Mutating a minibinder against a DUF433 domain-containing protein

Our target is a DUF433 domain-containing protein from the Terrabacteria group.

Target sequence: MALTVAPERVPLEPDAHGALRVAGTRIPLDTVIAAFNQGASPEEIALSYPSLELADIYAIIAYYLRHRPTVDAYLEAQDRLAQEARERYGVNETSRQIRERLLARRLAD

Starting minibinder: SNKIPKTKDEAVDLAEEVYEDGEREVDDYLRLNPGQDPEKEVKRIHKKYNKKMKEKERQYDEIEERERQ

Predicted complex (target, then binder):
Amino acid sequence: MALTVAPERVPLEPDAHGALRVAGTRIPLDTVIAAFNQGASPEEIALSYPSLELADIYAIIAYYLRHRPTVDAYLEAQDRLAQEARERYGVNETSRQIRERLLARRLAD
Amino acid sequence: SNKIPKTKDEAVDLAEEVYEDGEREVDDYLRLNPGQDPEKEVKRIHKKYNKKMKEKERQYDEIEERERQ
């Protein structure tokens, strides 16, 4: 019997807000691609995110390598959303002020 | 960390750890939840770590008072 090669779905599913996650997990596409672009191997990514199946990581990276302009555009849009959130909510002013007070008190000693 | 400091320097070190943990938790949430409105969860994280930071400042004050005696 010859091997029949059926198409396989890329293991990405949209959440309720349209953000793509690895199928069956809460791990975003953004996380996998960022790690890959920083030099992590699929095996290193699987160790860092145990809920991810190694085969899924390889499939996602293969998809990315074949569809870079489309995936990069998606990732850039998601980056803009995250950056807006970081600008509005990223600085915890109360905690920062306490930290600065304690550091100043240490220096005065 | 949840350790109770014994010295003023340790209290500051632990407060730095708490601050860094809070910043990391926010960054992790944003990275794991792109495209979502983060307001409610980030405010919850900030409130959690504000309580921890206030605790470390209070512990510092307590140690300083004991050392003055």
């Amino acid at each position: 019997m010859a091997l029949t090669v059926a198409p396989e779905r890329v293991p990405l599913e949209p959440d309720a807000h349209g953000a793509l996650r690895v199928a069956g997990t809460r791990i975003p596409l953004d996380t996998v691609i960022a790690a890959f672009n920083q030099g992590a191997s699929p095996e290193e990514i699987a160790l860092s995110y145990p809920s991810l199946e190694l085969a899924d990581i390889y499939a996602i990276i293969a998809y990315y390598l074949r569809h870079r302009p489309t995936v990069d555009a998606y990732l850039e849009a998601q980056d803009r959303l995250a950056q807006e959130a970081r600008e509005r909510y990223g600085v915890n002013e109360t905690s920062r002020q306490i930290r600065e007070r304690l550091l100043a008190r240490r220096l005065a000693d | 960390s949840n350790k109770i400091p014994k010295t003023k320097d340790e209290a500051v070190d632990l407060a730095e750890e708490v601050y860094e943990d809070g910043e990391r938790e926010v960054d992790d949430y944003l990275r794991l939840n792109p495209g979502q409105d983060p307001e409610k969860e980030v405010k919850r994280i900030h409130k959690k770590y504000n309580k921890k930071m206030k605790e470390k400042e209070r512990q510092y004050d307590e140690i300083e008072e004991r050392e003055r005696q």

The structures and effects on binding that follow are a model's predictions, presumably reasonable guesses, and none is measured.

1. We begin with L32M+P34V. The binder's Leu32, ending its first helix, makes a backbone hydrogen bond to the target's Arg21, while Pro34, in the following loop, rests against the target's Pro28, Asp30 and Gln78. The pair is predicted to boost affinity greatly, and becomes our working design. Met32 keeps the hydrogen bond and reaches Pro28, Val34 settles against Gln78 and Leu81, and the binder's Gly35 gains a backbone hydrogen bond to the target's His17. The turn probably fits better, though we cannot divide the credit between the mutations.

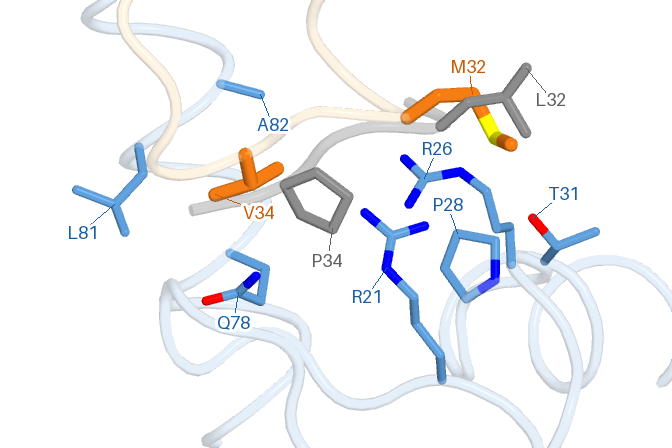
L32M+P34V, with old side chains gray, new ones orange and target residues blue, including Arg21, Pro28, Gln78 and Leu81. Each close-up shows one of several predicted models, with close polar atoms joined by dashes; the text counts only contacts that most of the models share.

2. Next comes E23I+E39H. Glu23, in the first helix, forms a salt bridge with the target's Arg86, and Glu39, in the second, lies against the target's Tyr89. The predicted verdict is reduced binding, so we keep neither. His39 still meets Tyr89, but Ile23 finds no lasting partner. Removing acids near an arginine may be the cost, though neither mutation is tested alone.

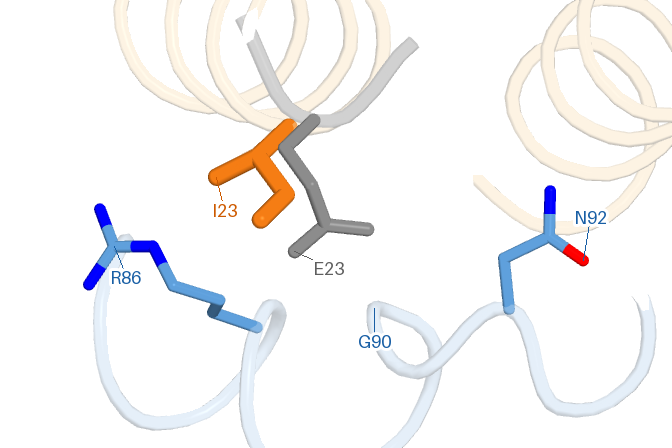
E23I beside the target's Arg86, Gly90 and Asn92.

3. K54A shortens a second-helix lysine that only grazes the target's Thr94 and Ile98. Computed binding under K54A is preserved, and the working design stands. Alanine still brushes Ile98, suggesting that the long side chain adds little.

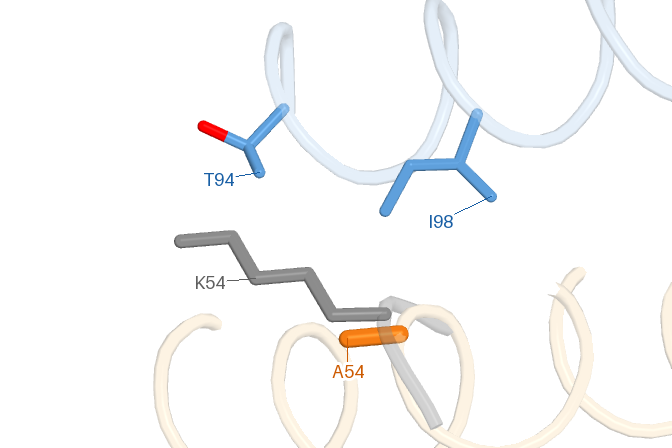
K54A with the target's Thr94 and Ile98.

4. D27A+E64R replaces two acids: Asp27, in the first helix, pairs with the target's Arg86, and Glu64, in the second, with its Arg105. This variant is expected to bind worse, and we drop it. Ala27 touches Arg86 without a salt bridge, and Arg64 has no stable contact. A positive charge near Arg105 may be unwelcome, but either mutation could be responsible.

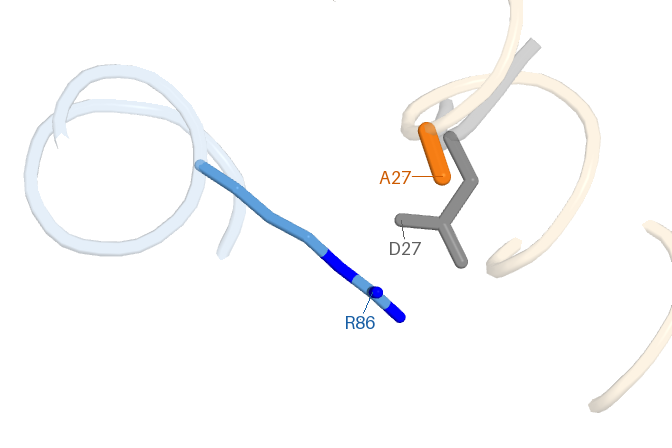
D27A next to the target's Arg86.

5. D61N neutralizes a second-helix aspartate that also bridges to the target's Arg105. Swapped into the working design, it makes little difference to predicted binding and is not adopted. Asn61 hydrogen-bonds to the same arginine, which apparently suffices.

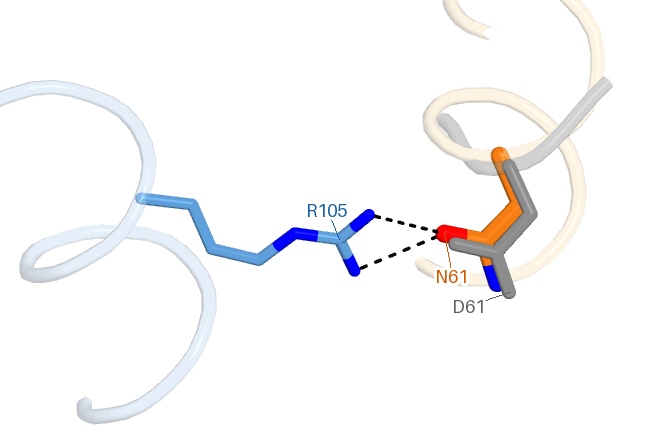
D61N next to the target's Arg105.

6. D13Q removes the charge from a first-helix residue paired with the target's Arg106. The mutation is predicted to spare affinity, and Asp13 stays. Gln13 makes no persistent contact, so this salt bridge seems dispensable, perhaps because water competes well for exposed charges.

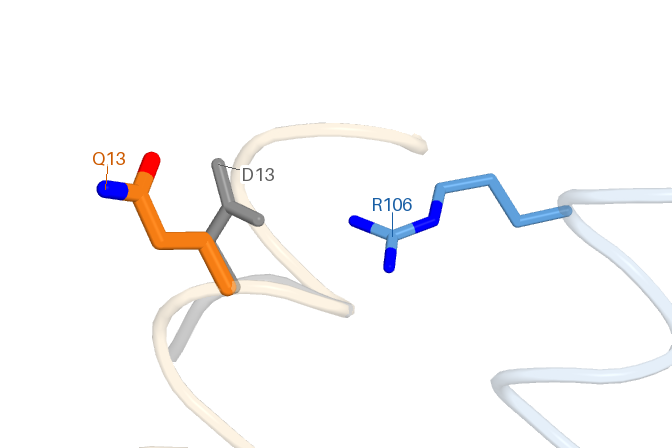
D13Q beside the target's Arg106.

7. Now consider E16N+P38F. Glu16, in the first helix, lies along the target's Arg99 and pairs with its charge, while Pro38, opening the second helix, touches the target's Tyr89. The computed verdict is sharply reduced binding, and both are discarded. Asn16 offers Arg99 a hydrogen bond in place of the salt bridge, and Phe38 touches the target's Ala85 as well as Tyr89. Weaker attraction could be to blame, as could losing a proline well suited to starting a helix.

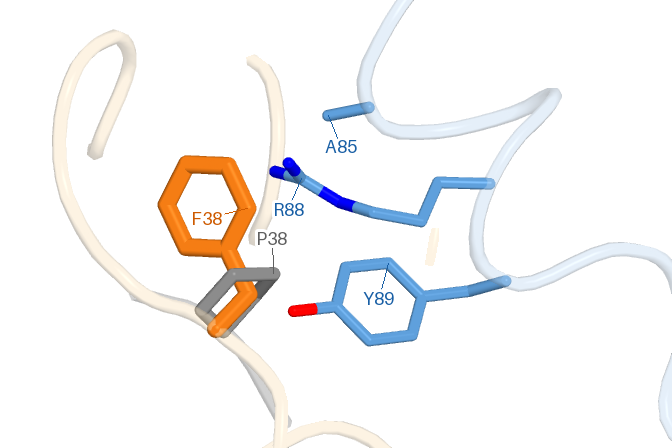
P38F among the target's Ala85, Arg88 and Tyr89.

8. L30I changes the branching of a first-helix leucine that sits against the target's Ala85 and Arg86. Predicted binding under L30I is improved, and it joins the working design. Ile30 retains those neighbors and adds the target's Ala82, which the binder's Arg31 now contacts too. Branching closer to the backbone probably lets a side chain of the same size fit this stretch of target helix more snugly.

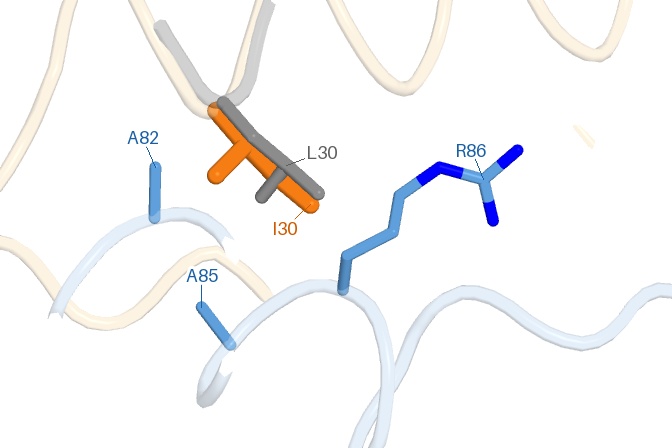
L30I against the target's Ala82, Ala85 and Arg86.

9. D37Y alters a loop aspartate that makes only glancing contact with the target's Tyr89. The variant is predicted to bind worse, so Asp37 remains. Tyr37 merely skims the target's Arg88 and Tyr89, and the binder's Arg31 loses Ala82. Aspartates often cap the start of a helix, so we may be giving up structural support for very little contact.

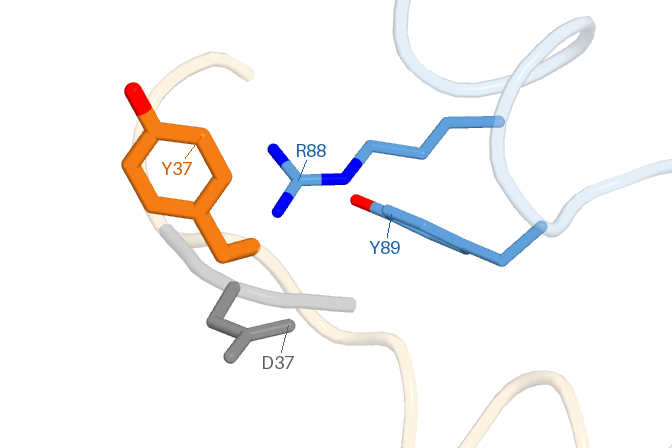
D37Y near the target's Arg88 and Tyr89.

10. E23D shortens Glu23, which in the current working design only brushes the target's Gly90 and Asn92. The swap leaves modelled binding about where it is, and we pass it over. Asp23 does form a salt bridge with the target's Arg86, but an added charge pair evidently need not bring a net gain.

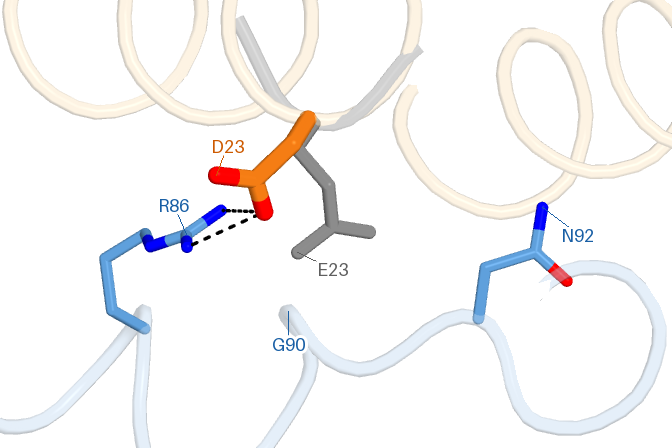
E23D with the target's Arg86, Gly90 and Asn92.

11. D27E+D61Q lengthens two side chains. Asp27 by now scarcely touches the target's Arg86, whereas Asp61 still pairs with its Arg105. These mutations are predicted to compromise affinity severely, and we keep neither. Glu27 gains a salt bridge to Arg86, while Gln61 loses hold of Arg105. Since asparagine maintains that contact and is tolerated, position 61 may need a short polar group, but we cannot rule out harm from Glu27.

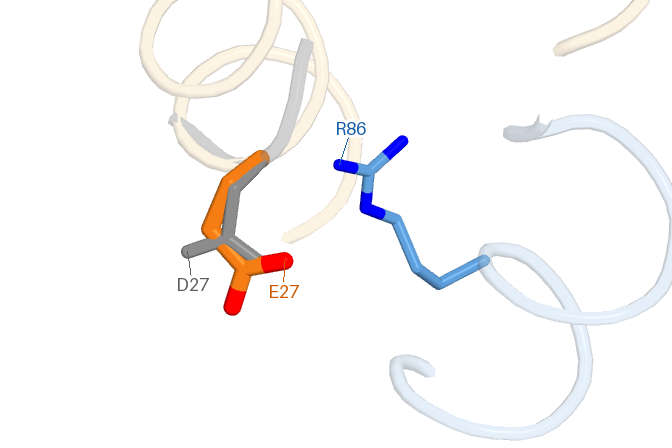
D27E beside the target's Arg86.

12. G35L adds a side chain to the loop glycine whose backbone hydrogen-bonds to the target's His17. The predicted verdict is greatly reduced binding, and glycine stays. Leu35 keeps the bond and even nestles against the target's His17, Gly18 and Ala19, so the new contacts do not explain the loss. Perhaps the turn needs a backbone shape that glycine adopts more easily than leucine.

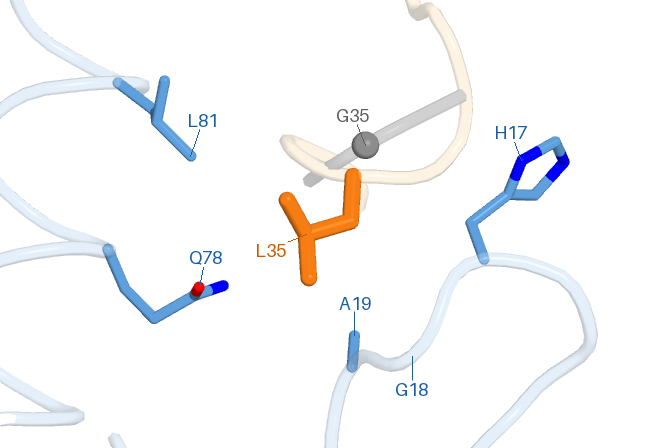
G35L by the target's His17, Gly18, Ala19, Gln78 and Leu81.

13. Y19E+E64Y trades a ring for an acid on one helix and does the reverse on the other. Tyr19 covers the target's Ser95, Arg96 and Arg99, and Glu64 pairs with its Arg105. Expected binding is preserved, leaving the working design as it is. Glu19 takes over the salt bridge to Arg99 from the binder's Glu16, and Tyr64 hardly reaches Arg105. Neither original residue looks essential, although opposing effects could cancel.

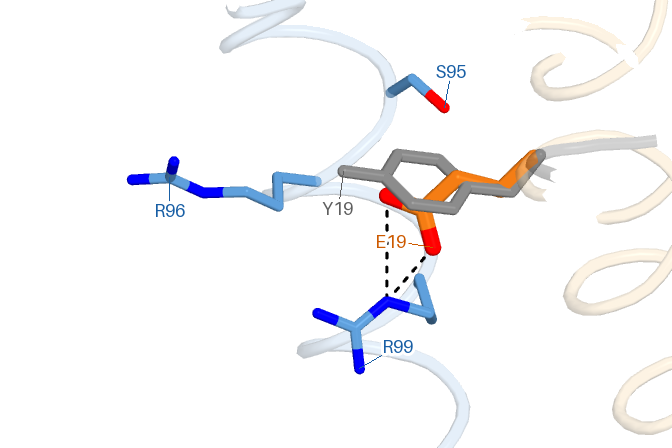
Y19E with the target's Ser95, Arg96 and Arg99.

14. Y60I replaces a second-helix tyrosine lying on the target's Leu102 and Arg105. The variant is predicted to bind about equally, and is not carried forward. Ile60 lets go of Arg105 but keeps Leu102, so a nonpolar contact with that leucine seems to be enough.

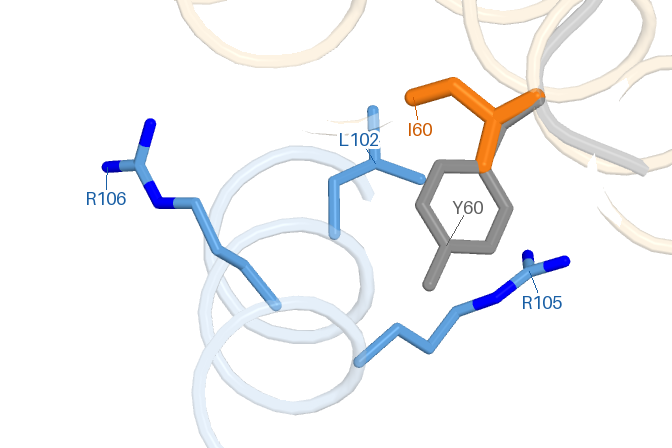
Y60I near the target's Leu102, Arg105 and Arg106.

15. Q36S trims a loop glutamine that leans on the target's His17. In the working design, the change does not appreciably alter computed binding, and Gln36 remains. Serine touches His17 too, so the extra length appears unnecessary.

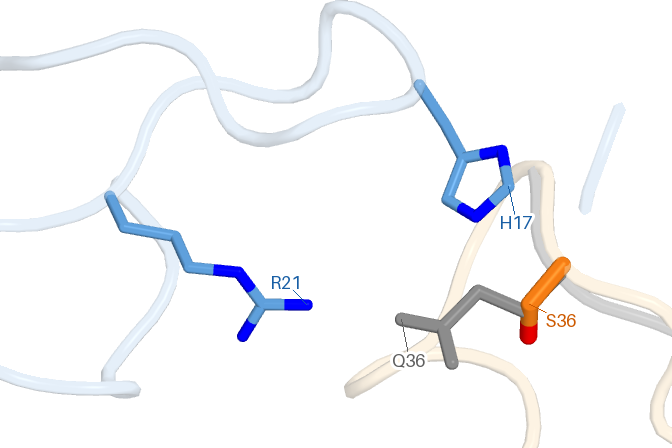
Q36S beside the target's His17 and Arg21.

16. V26A+I30F redistributes bulk along the first helix. Val26 just grazes the target's Gly90, and Ile30 fits against its Ala82, Ala85 and Arg86. The pair is predicted to compromise affinity, and we set it aside. Ala26 loses contact, while Phe30 extends toward the target's Tyr89 and Gly90 and abandons Ala82. The binder's Arg31 also loses Ala82, along with its salt bridge to the target's Asp79. The ring may be too bulky here, though V26A could contribute.

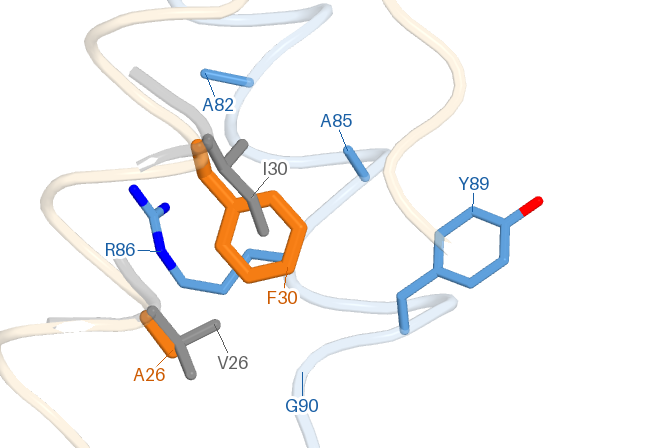
V26A+I30F along the target's Ala82, Ala85, Arg86, Tyr89 and Gly90.

17. R31W+M32Y puts aromatic rings at the end of the first helix. Arg31 pairs with the target's Asp79 and touches its Ala82, while Met32 contacts its Arg21 and Pro28. The modelled verdict is reduced binding, so neither is kept. Tyr32 preserves methionine's contacts, but Trp31 rests on the target's Asp30 and Asp79 without a salt bridge. Those acids plausibly prefer arginine, although the two mutations are not separated.

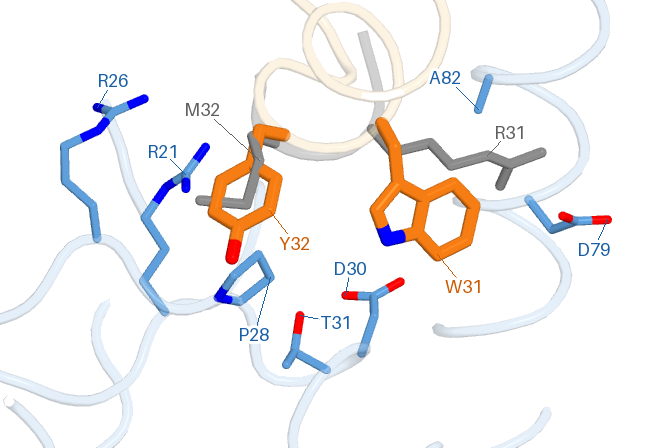
R31W+M32Y among the target's Arg21, Pro28, Asp30, Asp79 and Ala82.

The best design overall is the one from round 8, carrying L30I+L32M+P34V, and it is predicted to bind far better than the start, with a confidently modelled interface.

Final minibinder: SNKIPKTKDEAVDLAEEVYEDGEREVDDYIRMNVGQDPEKEVKRIHKKYNKKMKEKERQYDEIEERERQ

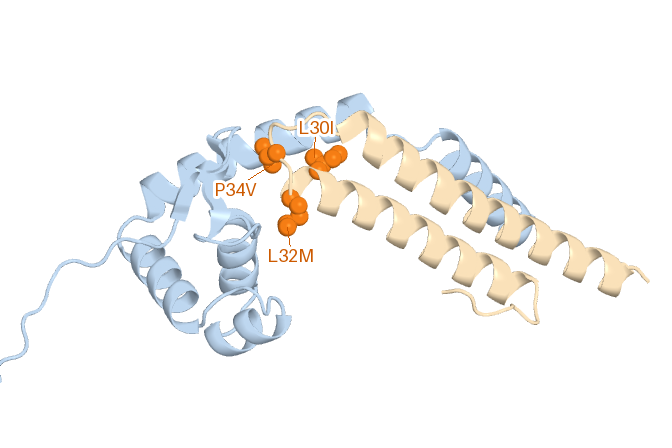
The final complex, with the target pale blue, the binder pale orange and the side chains changed from the start as orange spheres.

So what does this target want? The predictions favor moderately sized nonpolar side chains around the binder's turn: Ile30 against the target's Ala82, Ala85 and Arg86, Met32 against its Pro28, and Val34 against its Leu81. They also favor keeping Gly35 and Asp37 in the loop and, less certainly, Arg31 facing the target's Asp79.

Along the helices, the binder's His46 and Asn50 supply hydrogen bonds around the target's Gly90, Asn92 and Ser95, while Val12, Met53 and Glu57 cover its Ile98 and Leu102, though none of these is tested by mutation. Binder acids complement the target's many arginines, yet position 13 tolerates glutamine and position 61 asparagine, and positions 36, 54 and 60 accept smaller side chains.

What the predictions discourage is added bulk in and around the turn, clearly at binder positions 35 and 37 and possibly at 30, 31, 32 and 38. Extra contacts and salt bridges alone are no assurance of better predicted binding.